The target was a deazaflavin-dependent oxidoreductase (nitroreductase family) from an unclassified Mycobacterium.

Target sequence: MAGSKYWYTALLRHTGRRSGKSYATPLMAMRVRDGFLIALPYGTNVDWLRNVQVAGRASLQLRGQTYEVADPVIVDPATALPQLSATMRNAIRWLGVKNYLKLRRASTAITSAPGFPFDSA

Starting minibinder sequence: MSKEKLKEYLKMLMEGLKHFDDFDPDVIIQVPTPLGVAILAEEIPGENGKPKLRFVVKDADGKVVLKSEDVEEAADKFLELLEEALSQ

Co-folded model of the target and the binder:
Amino acid sequence: MAGSKYWYTALLRHTGRRSGKSYATPLMAMRVRDGFLIALPYGTNVDWLRNVQVAGRASLQLRGQTYEVADPVIVDPATALPQLSATMRNAIRWLGVKNYLKLRRASTAITSAPGFPFDSA
Amino acid sequence: MSKEKLKEYLKMLMEGLKHFDDFDPDVIIQVPTPLGVAILAEEIPGENGKPKLRFVVKDADGKVVLKSEDVEEAADKFLELLEEALSQ
Repeated sequence: MAGSKYWYTALLRHTGRRSGKSYATPLMAMRVRDGFLIALPYGTNVDWLRNVQVAGRASLQLRGQTYEVADPVIVDPATALPQLSATMRNAIRWLGVKNYLKLRRASTAITSAPGFPFDSA
Repeated sequence: MSKEKLKEYLKMLMEGLKHFDDFDPDVIIQVPTPLGVAILAEEIPGENGKPKLRFVVKDADGKVVLKSEDVEEAADKFLELLEEALSQ
């Protein structure tokens, strides 16, 4: 991997839709202009993804920062890869992942008038 | 994704977790699969009251088969169990 091997590890917090328990799923998250792309090496049939899709929102911790994220959308590589830097595309192409989750950063001022946490941090 | 690529992916995730330092004890940290095989992370006591991580590998039936602080060992066991589950 280009850069530090810990650069991409994130924790996505979500709530079990049946149990109500709190989970954190370690995953590869890549920052893009308006949010994050998350590699889905096991495809889309996993419980954490359903929990996020049902809630429509989640909390993502990456490189010491916590982001509120929203509007989950499953995208293919043709949609995902152009959003990545050339360096990131080269790094992730090796993995051969066929599905990505796009999450929009909720702190992009769409839902906040003043002082959204990421803007004031 | 080949087995070797998946192992490197898992090792990256698990090693990266060691750089997180504010785990909520009520939050379950896990990498599940559709086949029930999973790897979890838990905090254990470390030096001078500073916690460290131990990885817990569960088989397809939810049984714990390994607890290890060693990322390589945990990843190897996880992939072994995943292959067994796929070959059923």

All structures and changes in binding described here were computational predictions, not measurements.

## Step 1: Met12Asn/Glu15Trp

In the binder's first helix, Met12 packed against target Tyr8 and Met28 and made a backbone hydrogen bond to Thr9, while binder Glu15 touched target Tyr6. The variant ranked far worse than the starting design, and no reliable complex was obtained. Exchanging a long hydrophobic side chain for a short polar one may have cost packing, although the bulky tryptophan could also have been responsible.

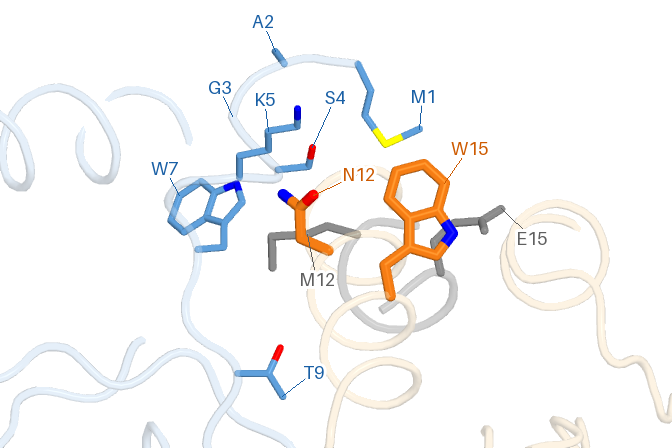
Met12Asn/Glu15Trp near target Lys5, Trp7 and Thr9, with old side chains gray, new ones orange and target residues blue. Dashes in these pictures mark polar contacts in a single prediction; a bond that most other predictions lack is treated as absent in the text.

## Step 2: Glu15Met/Ile29Val/Pro32Ile

Binder Glu15 lay against target Tyr6, loop residue Ile29 against target Pro26, and strand residue Pro32 only grazed target Tyr42 and Trp48. These replacements were predicted to diminish binding greatly. The binder could not be placed with confidence, so contacts offered no explanation.

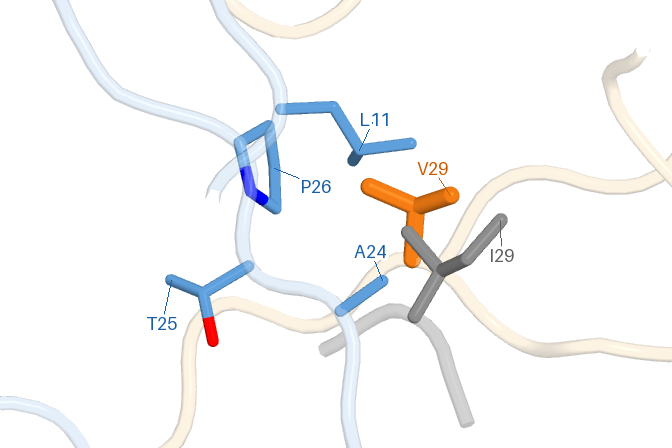
Ile29Val beside target Leu11, Ala24, Thr25 and Pro26.

## Step 3: Leu6Arg/Phe20Val/Pro32Asn

Binder Leu6, in the first helix, rested on target Tyr42, which binder Pro32 also brushed. Phe20, in a binder loop, covered target Thr9, Ala10, Leu11 and Gln61. The variant was predicted to bind worse. All three new side chains made only marginal contact: Arg6 with target Pro41, Val20 with Leu11 and Gln61, and Asn32 with Tyr42 and Val46. Reduced hydrophobic packing at positions 6 and 20 was a plausible cause.

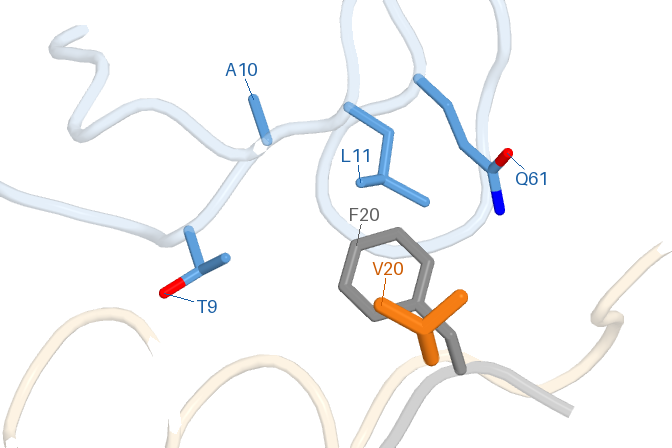
Phe20Val with target Thr9, Ala10, Leu11 and Gln61.

## Step 4: Tyr9Ile/Pro32Glu

Tyr9 projected from the binder's first helix onto target Met28, Pro41 and Leu95, whereas binder Pro32 hardly engaged the target. By the model, this variant was much less likely to bind, and its placement was uncertain. Isoleucine may have been too short to span that hydrophobic patch, but the effect of the added charge was not isolated.

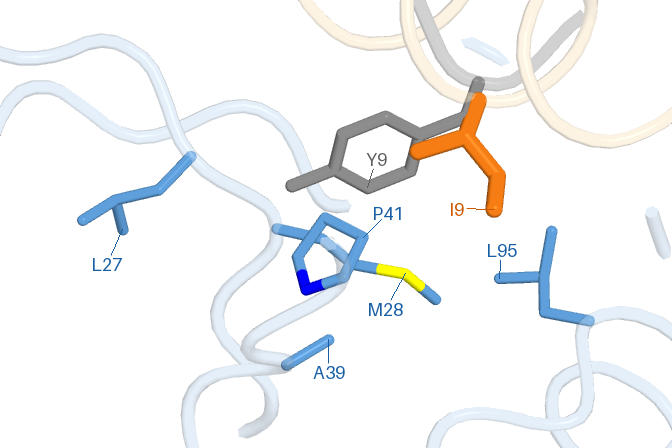
Tyr9Ile, overlaid on the earlier pose, among target Met28, Pro41 and Leu95.

## Step 5: Leu13Phe/Glu15Asn/Leu82Ser

Binder Leu13, in the first helix, sat on target Pro26, Leu27 and Met28. Binder Glu15 met target Tyr6, and Leu82, in the second helix, skimmed target Tyr42. The combination was predicted to destabilize the complex severely, leaving no dependable structure. Crowding by the larger ring at position 13 was one possible reason.

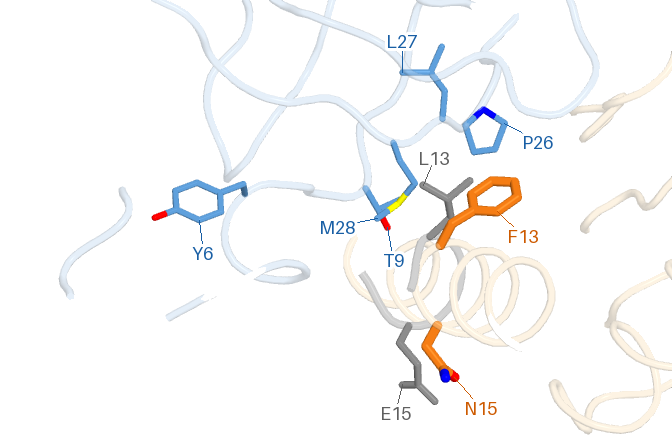
Leu13Phe/Glu15Asn near target Tyr6, Pro26, Leu27 and Met28.

## Step 6: Lys5Val/Leu13Trp/Phe20Met

Lys5, in the binder's first helix, lay along target Trp94 and Leu95 and hydrogen-bonded to the Trp94 backbone. Binder Leu13 and Phe20 covered the target strands around Pro26 and Leu11, respectively. The variant ranked far worse, with no trustworthy binding mode. Valine cannot supply lysine's side-chain hydrogen bond, and tryptophan may have overfilled the leucine site; either could have contributed.

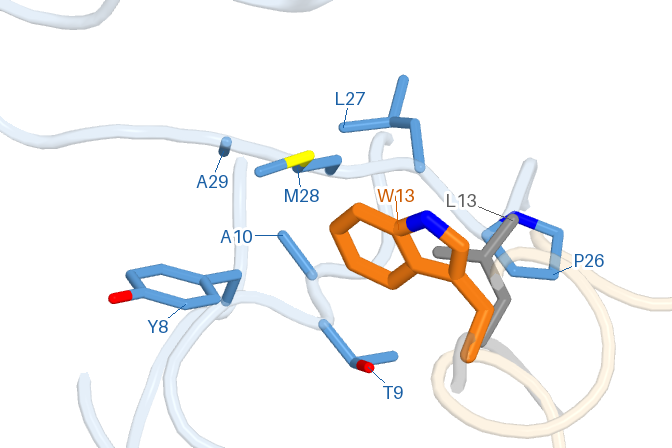
Leu13Trp, overlaid on the earlier pose, beside target Pro26, Leu27 and Met28.

## Step 7: Tyr9Trp/Leu17Ala/Val27Ser

Binder Tyr9 occupied the patch around target Pro41, and Leu17, further along the helix, bridged target Leu11 and Pro26. The binder's loop residue Val27 touched target Ser22, Tyr23 and Ala24. Binding was predicted to diminish sharply, and the model found no convincing arrangement. Enlarging one packed side chain while trimming two others probably spoiled the fit.

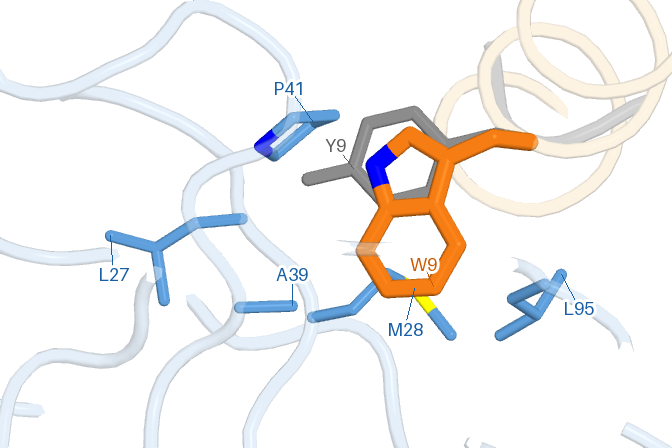
Tyr9Trp among target Met28, Ala39, Pro41 and Leu95.

## Step 8: His19Phe/Phe20Leu/Phe23Lys

His19, ending the binder's first helix, contacted target Tyr6, and binder Phe20 and Phe23 both met target Leu11. The variant was predicted to bind far worse and could not be positioned reliably. Losing both rings around Leu11 may have mattered, although the replacement at position 19 could not be excluded.

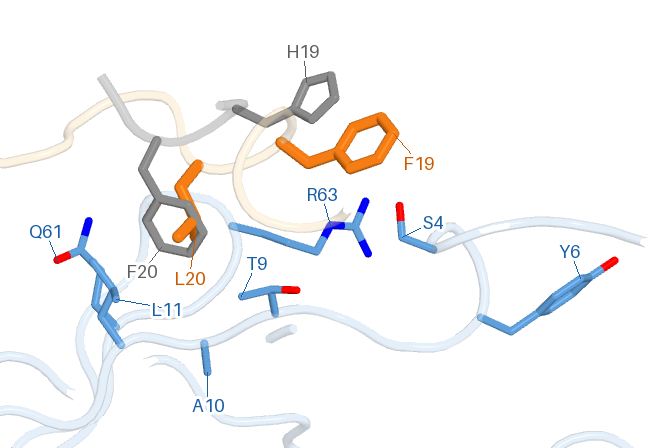
His19Phe/Phe20Leu near target Tyr6, Thr9, Leu11 and Gln61.

## Step 9: Phe23Ile/Val27Tyr/Ile28Tyr

Binder Phe23 touched target Leu11, and binder Val27 lay along target Ser22 to Ala24. Its neighbor Ile28 contacted target Lys21 and Tyr23 and paired, backbone to backbone, with Ser22 and Ala24. The variant ranked about the same, so the starting design remained the running best.

Ile23 made no lasting contact, but Tyr27 reached target Leu11, perhaps compensating. Tyr28 kept the packing on target Tyr23 and the backbone bond to Ala24.

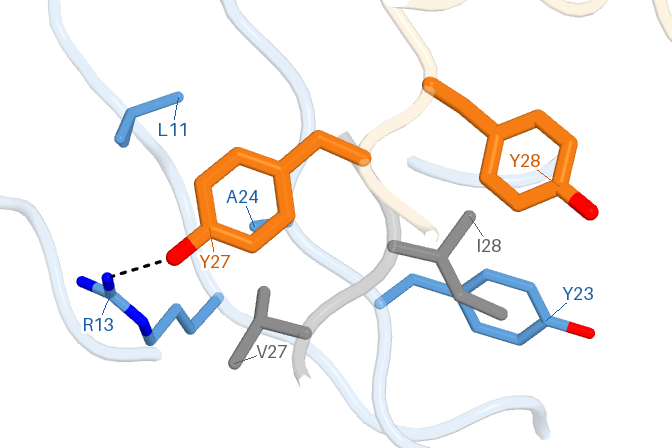
Val27Tyr/Ile28Tyr with target Leu11, Arg13, Tyr23 and Ala24, the old binder overlaid on the new pose.

## Step 10: Gly16Ala/Pro32Gln/Lys63Glu

Gly16, in the binder's first helix, scarcely reached target Tyr6 and Thr9, and binder Pro32 grazed target Tyr42 and Trp48. Lys63, in a binder loop, had no persistent contact. The replacements were predicted to boost binding, and all three entered the running best.

Ala16 packed against target Thr9, while Gln32 hydrogen-bonded to target Asp47 and to the backbone of Asp47 and Trp48. Glu63 remained unengaged. The gain plausibly came from a helix-favoring methyl group filling a gap, from an amide donating bonds that proline cannot, or from both.

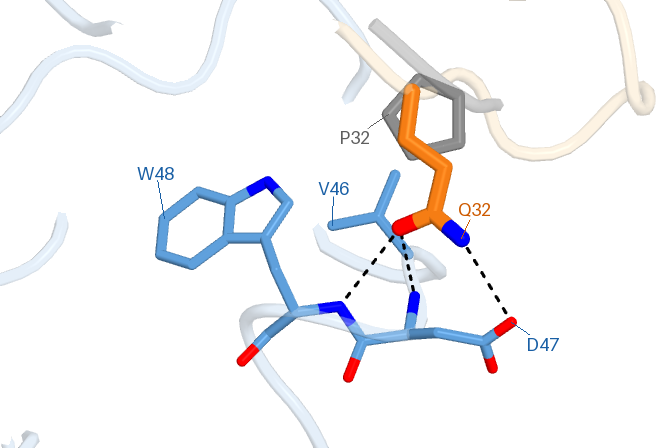
Pro32Gln beside target Val46, Asp47 and Trp48.

## Step 11: Met1Val/Phe20Met/Ile28Tyr

In the new running best, binder Met1 nestled against target Pro41, Leu95 and Val97 and formed a backbone bond with Gly96. Binder Phe20 only brushed target Leu11, and Ile28 paired with the target strand around Tyr23. The variant ranked far worse.

Val1 kept the packing partners but lost the Gly96 bond, and binder Gln32 lost its bond to the target Asp47 backbone. Met20 touched target Thr9 and Leu11, and Tyr28 preserved the strand pairing. Because Tyr28 had been tolerated in step 9, the shorter, branched Val1 was a likelier cause.

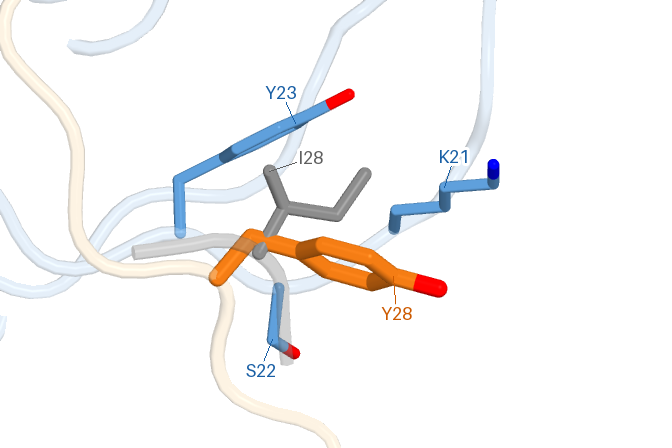
Ile28Tyr alongside target Lys21, Ser22 and Tyr23.

## Step 12: Met1Phe/Leu13Tyr

Binder Met1 filled the site at target Pro41, Leu95 and Val97, and binder Leu13 covered target Pro26 to Met28. A large destabilization of the complex was predicted. Phe1 retained only a glancing contact with Pro41, and binder Lys5 stopped packing against target Trp94, whereas Tyr13 kept leucine's partners. A rigid ring apparently fitted position 1 less well than flexible methionine, although strain at position 13 remained possible.

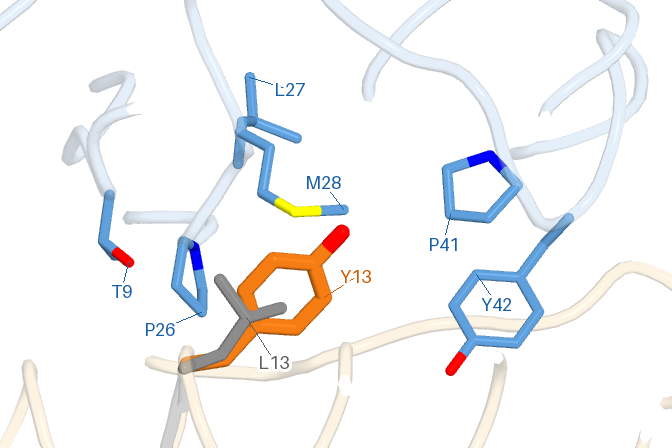
Leu13Tyr with target Pro26, Leu27, Met28 and Tyr42.

## Step 13: Asp26Val/Gln30Leu/Phe78Ile

In the binder loop, Asp26 lightly touched target Ser22, while Gln30 lay on target Tyr23 and shared a backbone bond with Ala24. Phe78, in the binder's second helix, contacted target Tyr42. The model judged the variant far less likely to bind and gave it no reliable placement. Making two polar loop positions hydrophobic may have disturbed the strand pairing, but the cause was unresolved.

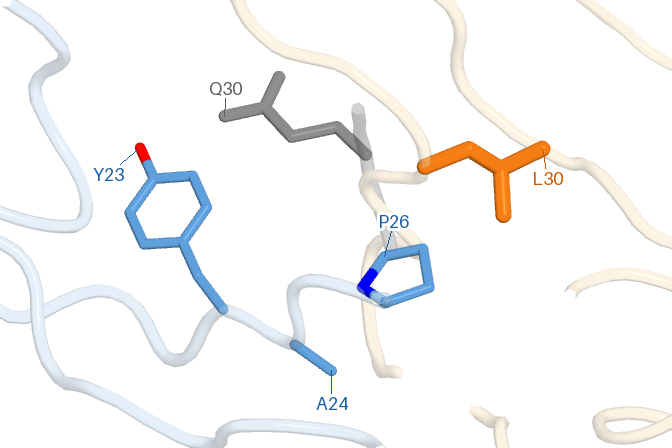
Gln30Leu, overlaid on the earlier pose, near target Tyr23, Ala24 and Pro26.

## Step 14: Val27Glu/Thr33Ser/Leu35Glu

Binder Val27 contacted target Ser22 to Ala24, strand residue Thr33 met target Tyr42, and loop residue Leu35 had no regular partner. This variant was predicted to bind better and became the running best.

Glu27 formed a salt bridge with target Arg13 while still touching Ser22 and Ala24. Ser33 stayed on Tyr42, and Glu35 made no lasting contact. The new charge pair was the most evident explanation, though it was not tested alone.

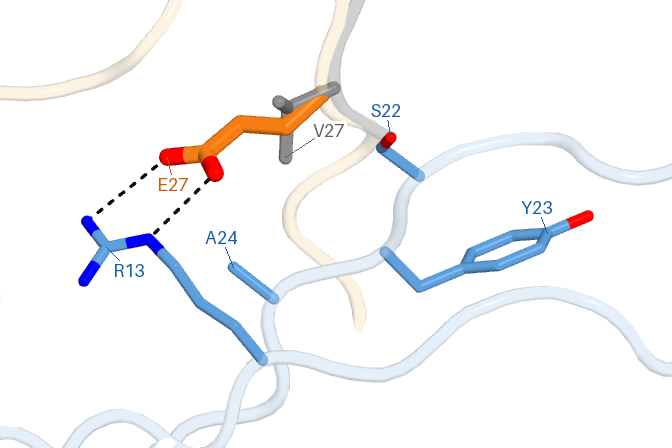
Val27Glu with target Arg13, Ser22, Tyr23 and Ala24.

## Step 15: Asp24Asn/Pro34Ile

The binder's loop residue Asp24 had no stable contact in the running best, and its strand residue Pro34 lay against target Tyr42, Asn45 and Val46. The pair was predicted to stabilize the complex greatly, and both replacements were carried forward.

Asn24 just reached target Arg13, and Ile34 packed against Asn45 and Val46. These local contacts did little to explain so large a gain. Elsewhere, binder Leu6 gained packing on target Pro41 and a backbone hydrogen bond to Tyr42, which binder Tyr9 now also touched. Removing proline's backbone constraint, or a negative charge near binder Glu27, may have let the binder settle more closely.

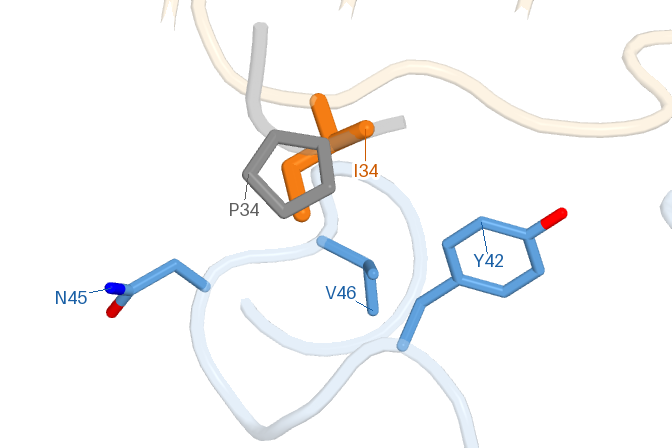
Pro34Ile beside target Tyr42, Asn45 and Val46.

## Step 16: Glu8Arg/Ile28Met/Phe78Leu

On the binder, Glu8 in the first helix touched target Trp94, Ile28 met target Lys21 and Tyr23, and Phe78 contacted target Tyr42. Predicted binding was essentially unchanged, and the running best was retained. Arg8 still lay on Trp94, Met28 kept Tyr23 and the backbone pairing, and Leu78 lost steady contact. The backbone at position 28 thus seemed more important than its side chain.

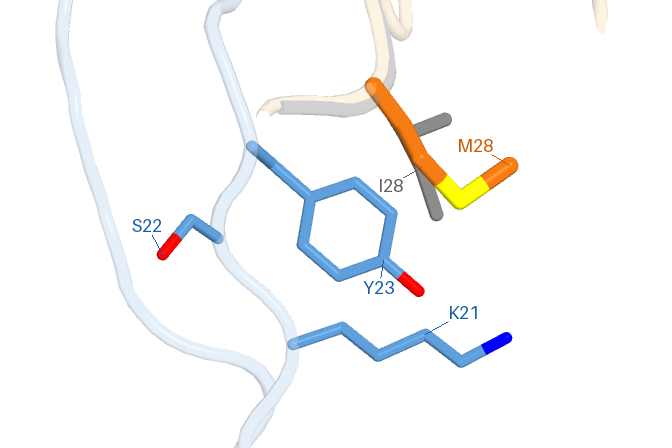
Ile28Met alongside target Lys21, Ser22 and Tyr23.

## Step 17: Leu17Val/Phe23Leu/Gln30Arg

Binder Leu17 and Phe23 touched target Pro26 and Leu11, respectively. Binder Gln30 lay on target Tyr23, with backbone bonds to Ala24 and Thr25. The variant ranked about level with the running best and was not adopted. Val17 kept its contact, Leu23 loosened, and Arg30 preserved glutamine's interactions while adding a hydrogen bond to Tyr23. Small gains and losses may have cancelled.

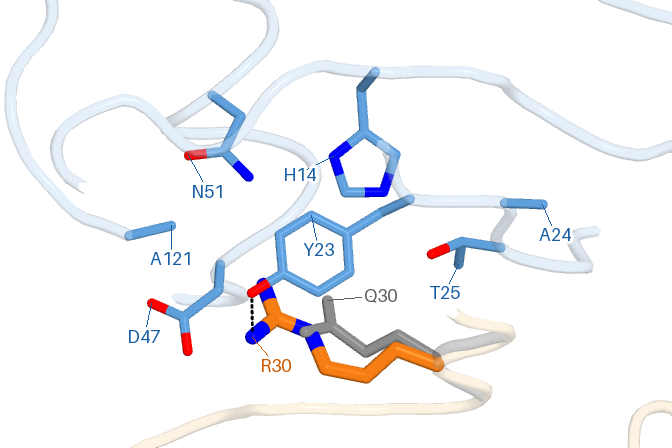
Gln30Arg near target Tyr23, Ala24, Thr25 and Asp47.

## Step 18: Phe20Met/Gln32Met

Binder Phe20 rested on target Leu11 and Gln61, while binder Gln32, now without its earlier hydrogen bonds, packed against target Tyr42 and Val46. By the model, the variant was about equally likely to bind, and the running best stood. Met20 contacted target Thr9 and Leu11, and Met32 kept glutamine's partners, suggesting that a long, flexible side chain packed adequately at both sites.

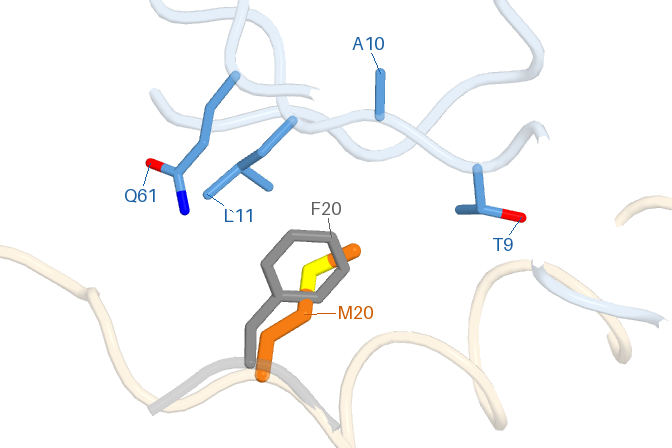
Phe20Met with target Thr9, Ala10, Leu11 and Gln61.

## The resulting design

The overall best came from step 15 and ranked far better than the starting design, with a confidently predicted interface. It carried Gly16Ala/Asp24Asn/Val27Glu/Pro32Gln/Thr33Ser/Pro34Ile/Leu35Glu/Lys63Glu.

Final sequence: MSKEKLKEYLKMLMEALKHFDDFNPDEIIQVQSIEGVAILAEEIPGENGKPKLRFVVKDADGEVVLKSEDVEEAADKFLELLEEALSQ

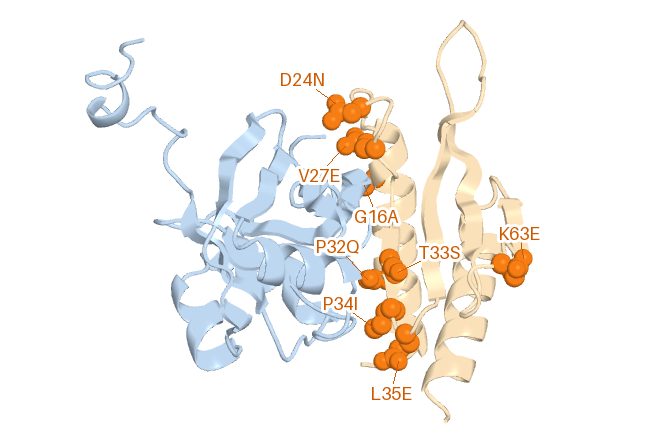
The whole final complex, with the target pale blue, the binder pale orange and side chains that differ from the start as orange spheres.

## What the predictions favored

Replacements were always combined, so preferences at single positions remained inferences. The predictions favored a closely fitted hydrophobic face on the binder: Met1, Leu6 and Tyr9 around target Pro41, Tyr42 and Leu95, Leu13 on target Pro26 and Leu27, and Ala16 against target Thr9. Phenylalanine or methionine at position 20 served to cover target Leu11.

They also favored backbone pairing of binder positions 28 and 30 with the target strand around Ala24, with a large hydrophobic side chain at 28 and a long polar one at 30. Glutamate at 27 complemented target Arg13. Near target Asn45 to Asp47, glutamine or methionine at 32, serine at 33 and isoleucine at 34 suited the binder strand.

The changes to avoid were those seen only in variants predicted to bind worse, notably aromatic rings at 13, valine or phenylalanine at 1, isoleucine or tryptophan at 9, and charged or polar substitutes for binder Leu6 and Met12.